The starting design is a 69-residue minibinder that lays one of its strands along a cupin from Pseudomonadota, with further contacts on either side. The structures and all effects on binding described here are computed, not measured.

Target: MADEENHPLIADADQTFVSKEALATTRPLGSQHQHNANAIRFAHDLGLASGLTTLGVKLVRIKKGNQSTEHHRHLNDEEFVYILAGRGFARVGDERFEISAGDFLGYRKSGPAHSLENPFEEDLVYLMAGTRCDTDVCDYPDLGLRQFRINGVRYAAKTEDLAEVQPTLVASLDHATINQEQE

Starting binder: MKIEVEAAPYLKGNYMVLVVIDDKHINSFVVDKDANIVSLDDEYSGHLTPEILKEALEEAKIQIEELRK

Predicted complex (target, then binder):
Amino acid sequence: MADEENHPLIADADQTFVSKEALATTRPLGSQHQHNANAIRFAHDLGLASGLTTLGVKLVRIKKGNQSTEHHRHLNDEEFVYILAGRGFARVGDERFEISAGDFLGYRKSGPAHSLENPFEEDLVYLMAGTRCDTDVCDYPDLGLRQFRINGVRYAAKTEDLAEVQPTLVASLDHATINQEQE
Amino acid sequence: MKIEVEAAPYLKGNYMVLVVIDDKHINSFVVDKDANIVSLDDEYSGHLTPEILKEALEEAKIQIEELRK
């Protein structure tokens, strides 16, 4: 019995391996989203632990009454969530539906806004991963806010203050004949 | 303001810092043994003003020294 499961705790070993025992001896770190006081998550940062730089990877717990994040979408970064335990609700665009262990959510770039919530007693536990593009745009549609990330620096503007800049379309012009008399 | 510091073995000798203001605002980040910031998620740390962050890092350094005894 004692010799069937034995792998070392990672202290000064290769960072590739993050053991379940090392995770079990460290509580997940709680944090609150700056745009949503109800978006409180508890996470182990697996990407940081293993030295990943282009992927963010977290093992996340959402407790009863909390949301995962402010409802948002990314224009360049892609994300996914795989539900490991518990249940909750996913909000994707205009739809809200129940999710539970075994479900997968793939958040494609420029897709609908998304967020998770847990109204249930059991913790909602999931693995999440996402790209860390140098430049990205994050929309918060419920807040009317567009946030830009450029080389790690974030800028935000209210969407009502933004205007689409149309390209100037110059038709083939015959400069000799364009002027017309007005009435 | 409450500042809690905990060693994080899975983070190879780094420490987790939790800053809770009046039981309402949960802010967290990761520091090394000298209390230099290793990881801070800006979207999940919006209540850390420069003044609060400075105070939290000073307190974290003290707590890390105690944990390392």

In the middle, the binder's third strand runs along target residues L29 to Q32. On one side, its first strand sets Y10 and L11 against a largely nonpolar patch. On the other, its loop from D41 to Y44 meets a polar region around the target's R41 and R154. Each step modifies the best design so far, which I call the reference.

Step 1 changes S to Y at position 39 and H to R at position 47. The serine rests against target L48, while the histidine only grazes target Q32. The thing to know about this pair is that it greatly weakens the predicted interaction. The tyrosine keeps the L48 contact and hydrogen-bonds to target D45, and the arginine stays peripheral, but binder Y10 loses target V18 and A22. Fitting in the larger side chains may disturb packing elsewhere.

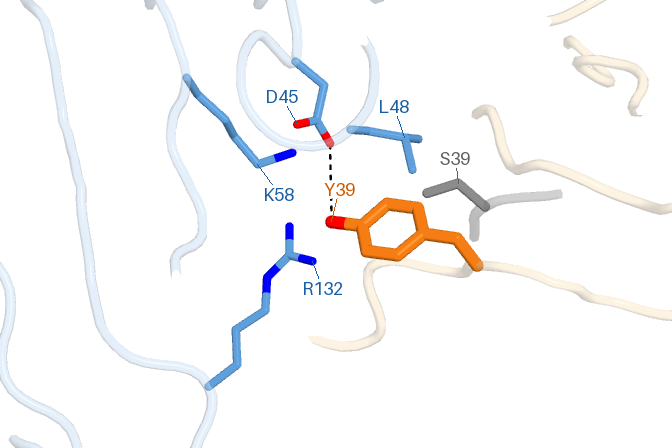
S to Y at position 39, with the old side chain gray, the new one orange, and target D45, L48, K58 and R132 blue. These views use one predicted model apiece and draw its polar contacts as dashes; some don't hold up in repeat predictions, and the text doesn't count them.

Step 2 changes S to M at position 28 and E to K at position 43. The serine touches target L29 and bonds to the G30 backbone; the glutamate pairs backbones with target Q34, bonds to Q147 and forms a salt bridge with R154. After these changes, the binder is expected to bind far more loosely. No reliable bound arrangement emerges. Crowding at the central strand and a positive charge facing R154 are both plausible causes.

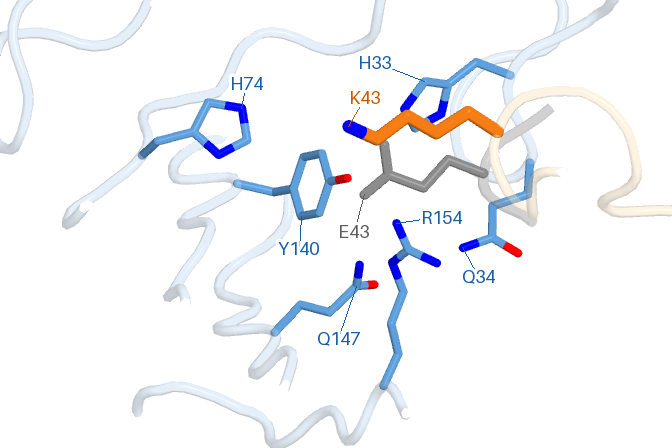
E to K at position 43, overlaid on the reference pose near target Q34, Q147 and R154.

Step 3 changes Y to P at position 10. This tyrosine nestles among target V18, A22, L23, T26, H44 and A49, and hydrogen-bonds to the D45 backbone. Introduced into the binder, proline severely compromises the predicted affinity. It merely brushes target T26, which binder M16 no longer packs against. Proline probably cannot fill the ring's space, and it also suits strands poorly.

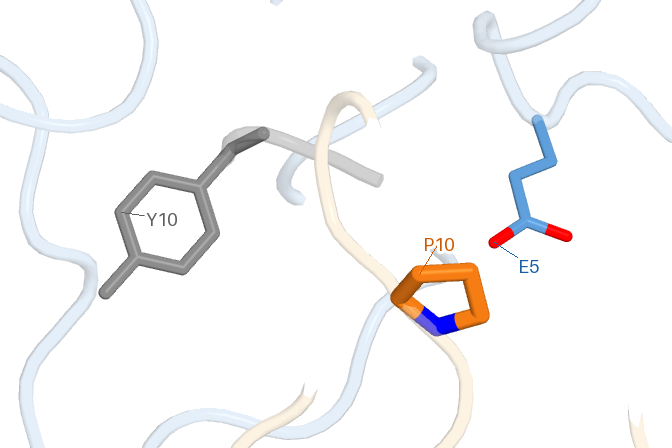
Y to P at position 10, with the old binder overlaid on the new pose and target E5 drawn.

Step 4 changes A to L at position 8 and F to L at position 29, where the old residues just skim target T26 and L29, respectively. The pair appears inconsequential for modelled binding and is not kept. The leucine at 8 still only skims T26, and the one at 29 has no lasting contact. Both seem peripheral, although binder Y10 does lose its contacts with target H44 and D45.

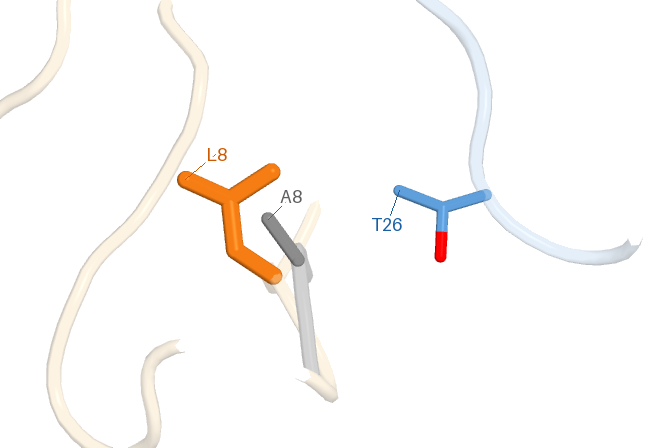
A to L at position 8, beside target T26.

Step 5 changes E to N at position 43, the partner of target R154, and Y to E at position 44. The tyrosine lies against target S31, Q32, H33 and R41, and hydrogen-bonds to R41, T69 and the S68 backbone. If tested, this variant is predicted to come out far behind the reference. The asparagine bonds to R154, and the new glutamate bonds to S31 and forms salt bridges with target R41 and K58. Charge pairing apparently cannot replace what the original residues provide.

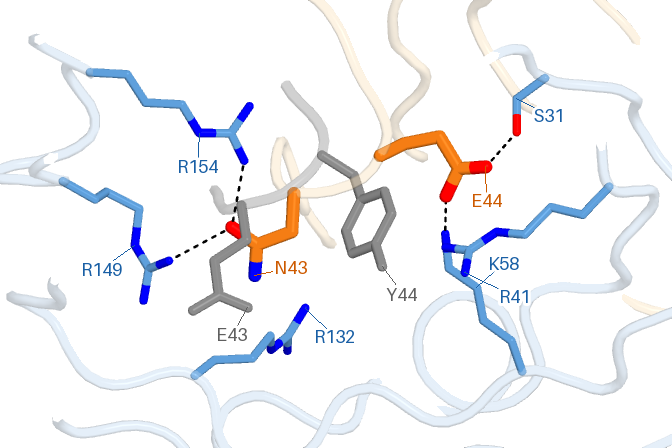
E to N at position 43 and Y to E at position 44, with target S31, R41, K58 and R154.

Step 6 changes D to Q at position 41 and Y to H at position 44. Both old residues engage target R41, the aspartate through a salt bridge. The main point is that the computed interaction becomes much weaker. The binder finds no convincing placement, perhaps because two holds on the same arginine are disturbed together.

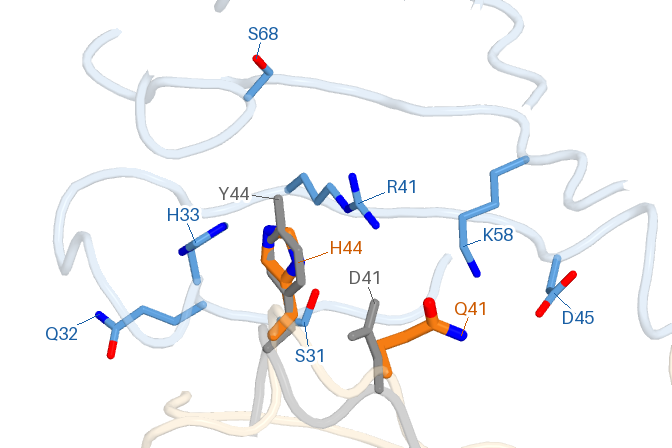
D to Q at position 41 and Y to H at position 44, with target S31, H33, R41 and S68.

Step 7 changes H to K at position 25 and Y to N at position 44. The histidine hydrogen-bonds to target Q32, which the tyrosine also touches. After this, the binder is predicted to hold on much more loosely. The lysine finds no stable partner, the asparagine bonds to target S31 and the H33 backbone, and binder D42 loses its salt bridge to target R154. The missing ring is a likely cause, though either change could contribute.

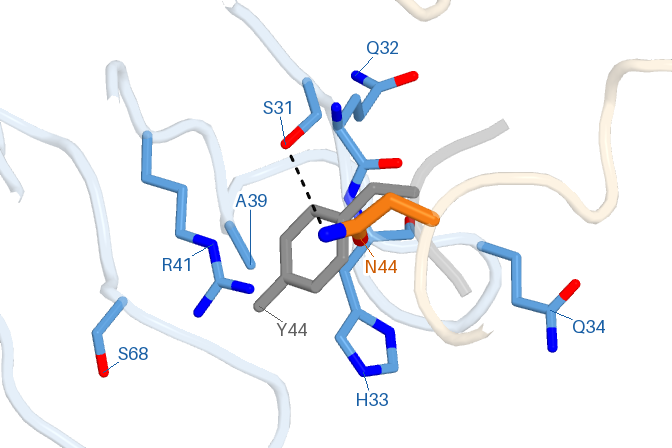
Y to N at position 44, among target S31, Q32, H33 and R41.

Step 8 changes Y to E at position 10, replacing the ring that sits among target V18, A22 and L23. Glutamate here gives a modelled affinity that is sharply reduced. There is no dependable structure to inspect, but burying a charge in a largely nonpolar patch is probably costly.

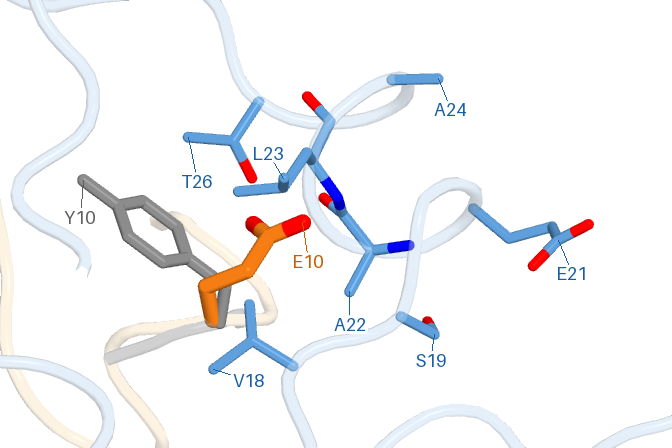
Y to E at position 10, overlaid on the reference pose near target V18, A22, L23 and T26.

Step 9 changes D to N at position 42 and E to Q at position 43. Both acids form salt bridges with target R154. The pair appears detrimental to predicted binding, though with some doubt. The asparagine hardly reaches R154, while the glutamine keeps the backbone bond to target Q34 and adds a bond to Y140. Since the amides roughly preserve shape, this hints that negative charge is useful here.

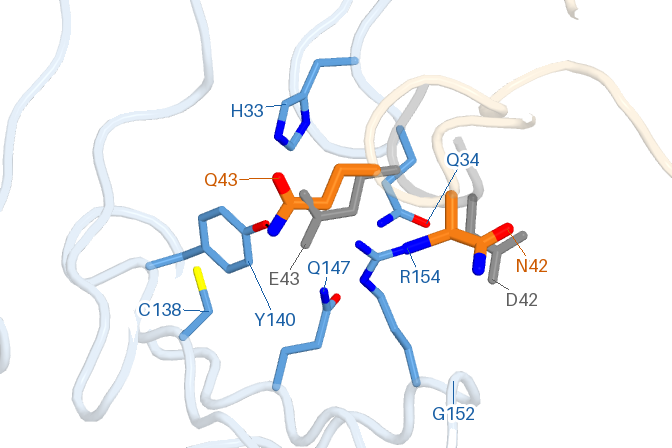
D to N at position 42 and E to Q at position 43, with target Q34, Y140 and R154.

Step 10 changes Y to N at position 44 alone, removing the ring that lies along target S31 to H33. Put to the test, it is expected to fall far behind the reference. Asparagine still touches target S31, H33 and R41, but makes none of the tyrosine's hydrogen bonds. The site seems to need the ring's bulk and the reach of its hydroxyl.

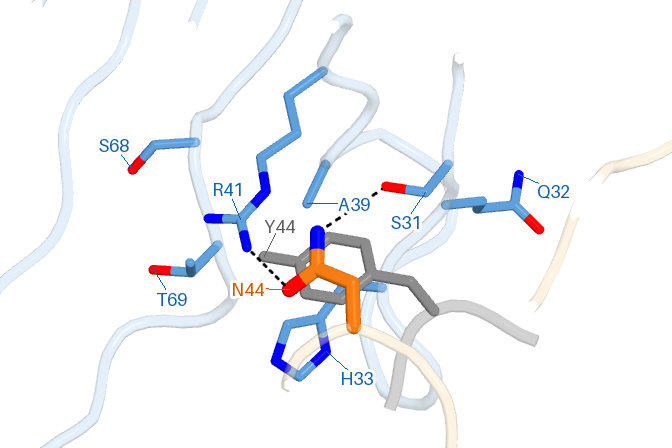
Y to N at position 44, with target S31, H33, R41, S68 and T69.

Step 11 changes Y to F at position 10, taking the hydroxyl from the residue that bonds to the target's D45 backbone. What matters here is that the predicted interaction weakens. Phenylalanine keeps target T26, H44 and A49, but loses that bond along with V18, A22 and L23. The hydroxyl may therefore help seat the ring.

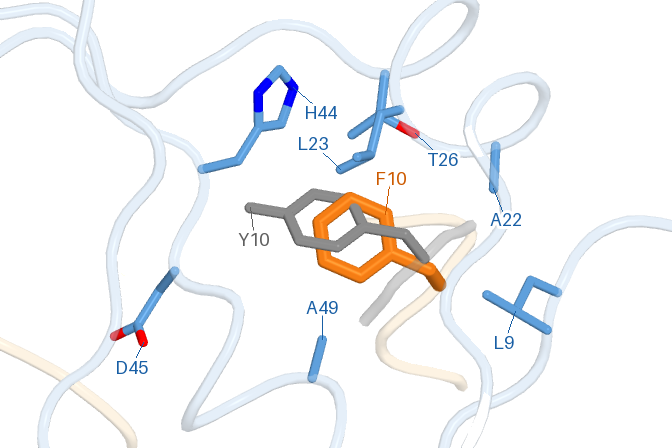
Y to F at position 10, with target T26, H44, D45 and A49.

Step 12 changes S to H at position 28, beside target L29 and G30, and E to Y at position 43, beside target Q34, Q147 and R154. After both changes, the modelled binder binds more loosely. It shifts, with the histidine reaching target L48 and D45 and the tyrosine lying against target R132 and R149. The old bonds to G30, Q34 and R154 disappear, and the new contacts apparently do not compensate.

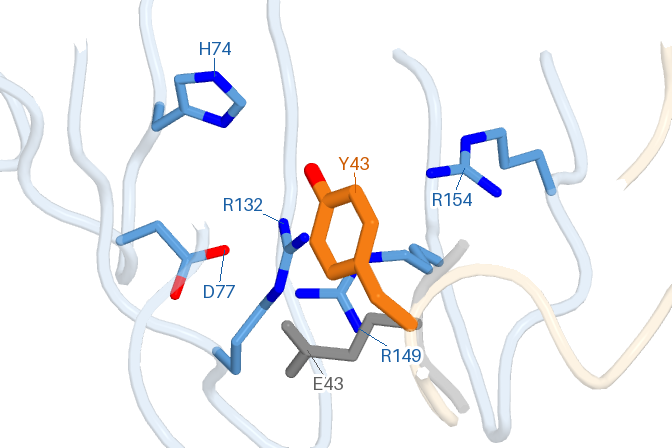
E to Y at position 43, with the old binder overlaid on the new pose near target R132, R149 and R154.

Step 13 changes E to Y at position 6, where the glutamate leans on target R27 and forms a salt bridge with it. Introduced into the binder, tyrosine improves the predicted affinity, and this design becomes the reference. The tyrosine itself makes no persistent target contact, and binder E4 also loses its bridge to R27. Meanwhile, binder Y10 trades target V18 and A22 for L29, and binder L11 gains target A22 and T26. This repacking may be the benefit, but the contacts do not show why it happens.

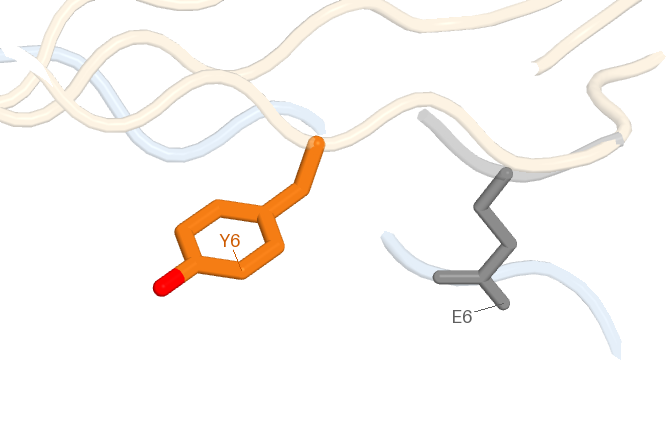
E to Y at position 6, with the old binder overlaid on the new pose and no target residue near enough to draw.

Step 14 changes Y to D at position 6 and I to V at position 37. Neither old residue consistently touches the target. The pair appears beneficial to computed binding, and both changes carry forward. The aspartate forms a salt bridge with target R27, the valine stays out of contact, and binder L11 adds target V18 and L23. Regaining the charge pair while extending the new packing is a plausible explanation, though the two changes cannot be separated.

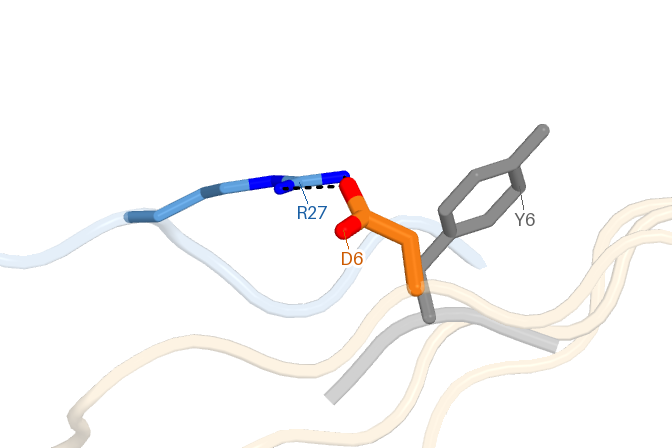
Y to D at position 6, with target R27.

Step 15 changes L to Q at position 18 and I to L at position 26. The old leucine only grazes target R27 and G30; the isoleucine touches G30 and pairs backbones with target Q32. If tested, the variant is predicted to come out ahead, so it becomes the reference. The glutamine hydrogen-bonds to R27, and the new leucine keeps the earlier contacts while adding target S31 and F42. The polar bond, the broader packing or both could be responsible.

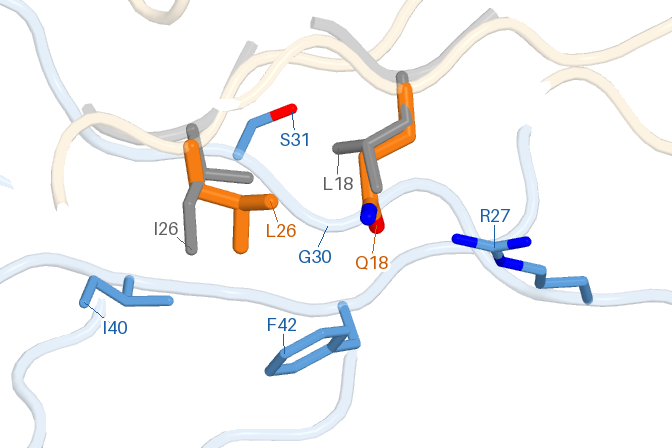
L to Q at position 18 and I to L at position 26, with target R27, G30, S31 and F42.

Step 16 changes E to L at position 43 and Y to I at position 44. In the current reference, the glutamate pairs backbones with target Q34, and the tyrosine bonds to target R41 and the S68 backbone. The thing to know is that this pair weakens the modelled interaction. The leucine settles against target H33 and R41, while the isoleucine scarcely reaches Q34, and those hydrogen bonds are gone. Nonpolar bulk alone seems a poor match for this region.

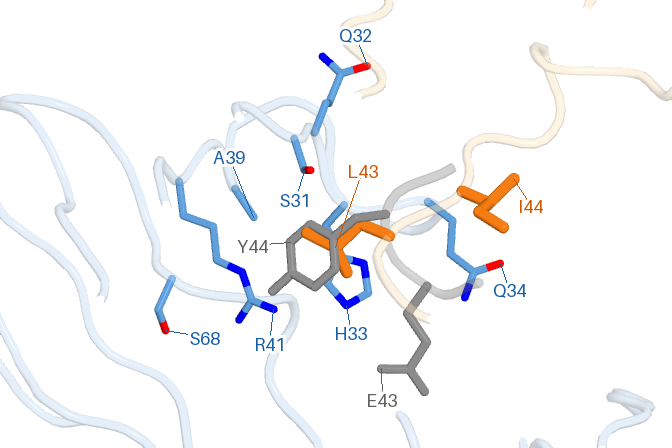
E to L at position 43 and Y to I at position 44, with target H33, Q34, R41 and S68.

Step 17 changes Y to L at position 10. The tyrosine now rests on target T26 and L29 and still bonds to the D45 backbone. After this change, binding is expected to be far looser. No trustworthy complex emerges, which suggests that a branched aliphatic side chain cannot stand in for the ring and its hydroxyl.

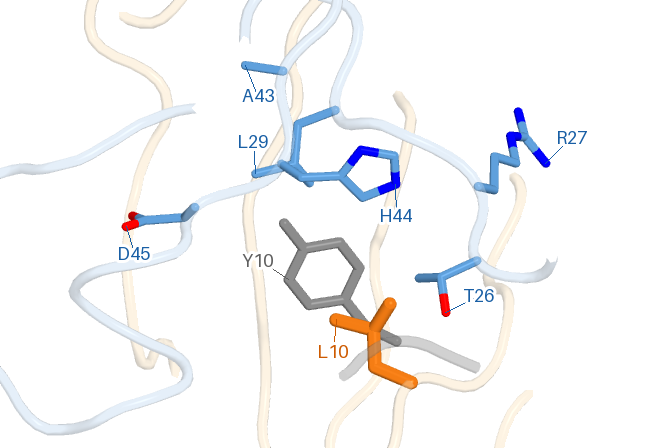
Y to L at position 10, overlaid on the reference pose near target T26, L29 and D45.

The best design is the one from step 15, predicted to bind far better than the start. Relative to the start, it carries E to D at position 6, L to Q at position 18, I to L at position 26 and I to V at position 37.

Final binder: MKIEVDAAPYLKGNYMVQVVIDDKHLNSFVVDKDANVVSLDDEYSGHLTPEILKEALEEAKIQIEELRK

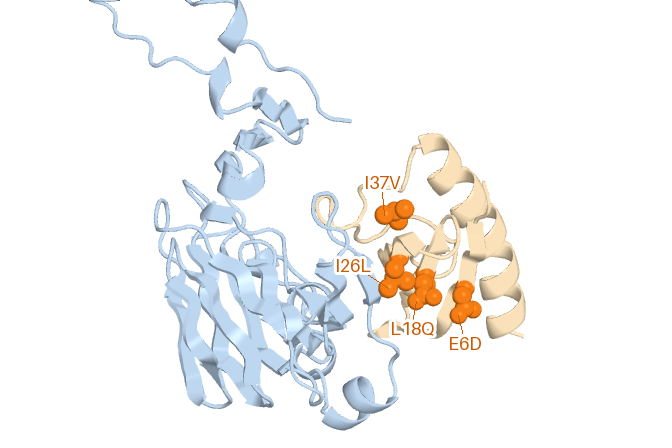
The final complex, with the target pale blue, the binder pale orange and side chains that differ from the start as orange spheres.

For this target, the predictions favor two tyrosine anchors flanking a paired strand. Binder Y10 combines packing with a bond to the target's D45 backbone, and no replacement tried matches it, even phenylalanine. Next to it, binder L11 covers the nonpolar patch around target V18, A22 and L23. Binder Y44 supplies a ring against target S31 to H33 and hydrogen bonds to R41 and S68.

Between the anchors, the favored design has leucine at position 26 and a small serine at 28, both bonded to the target's backbone. It meets target R27 with aspartate at 6 and glutamine at 18, and keeps acids at 41 to 43 near target R41 and R154. These preferences are less certain, since they come mostly from paired changes, and step 13 shows that the R27 salt bridge is dispensable. The predictions argue most strongly against replacing either tyrosine, and more tentatively against enlarging positions 28 or 39, or stripping the loop of its negative charge.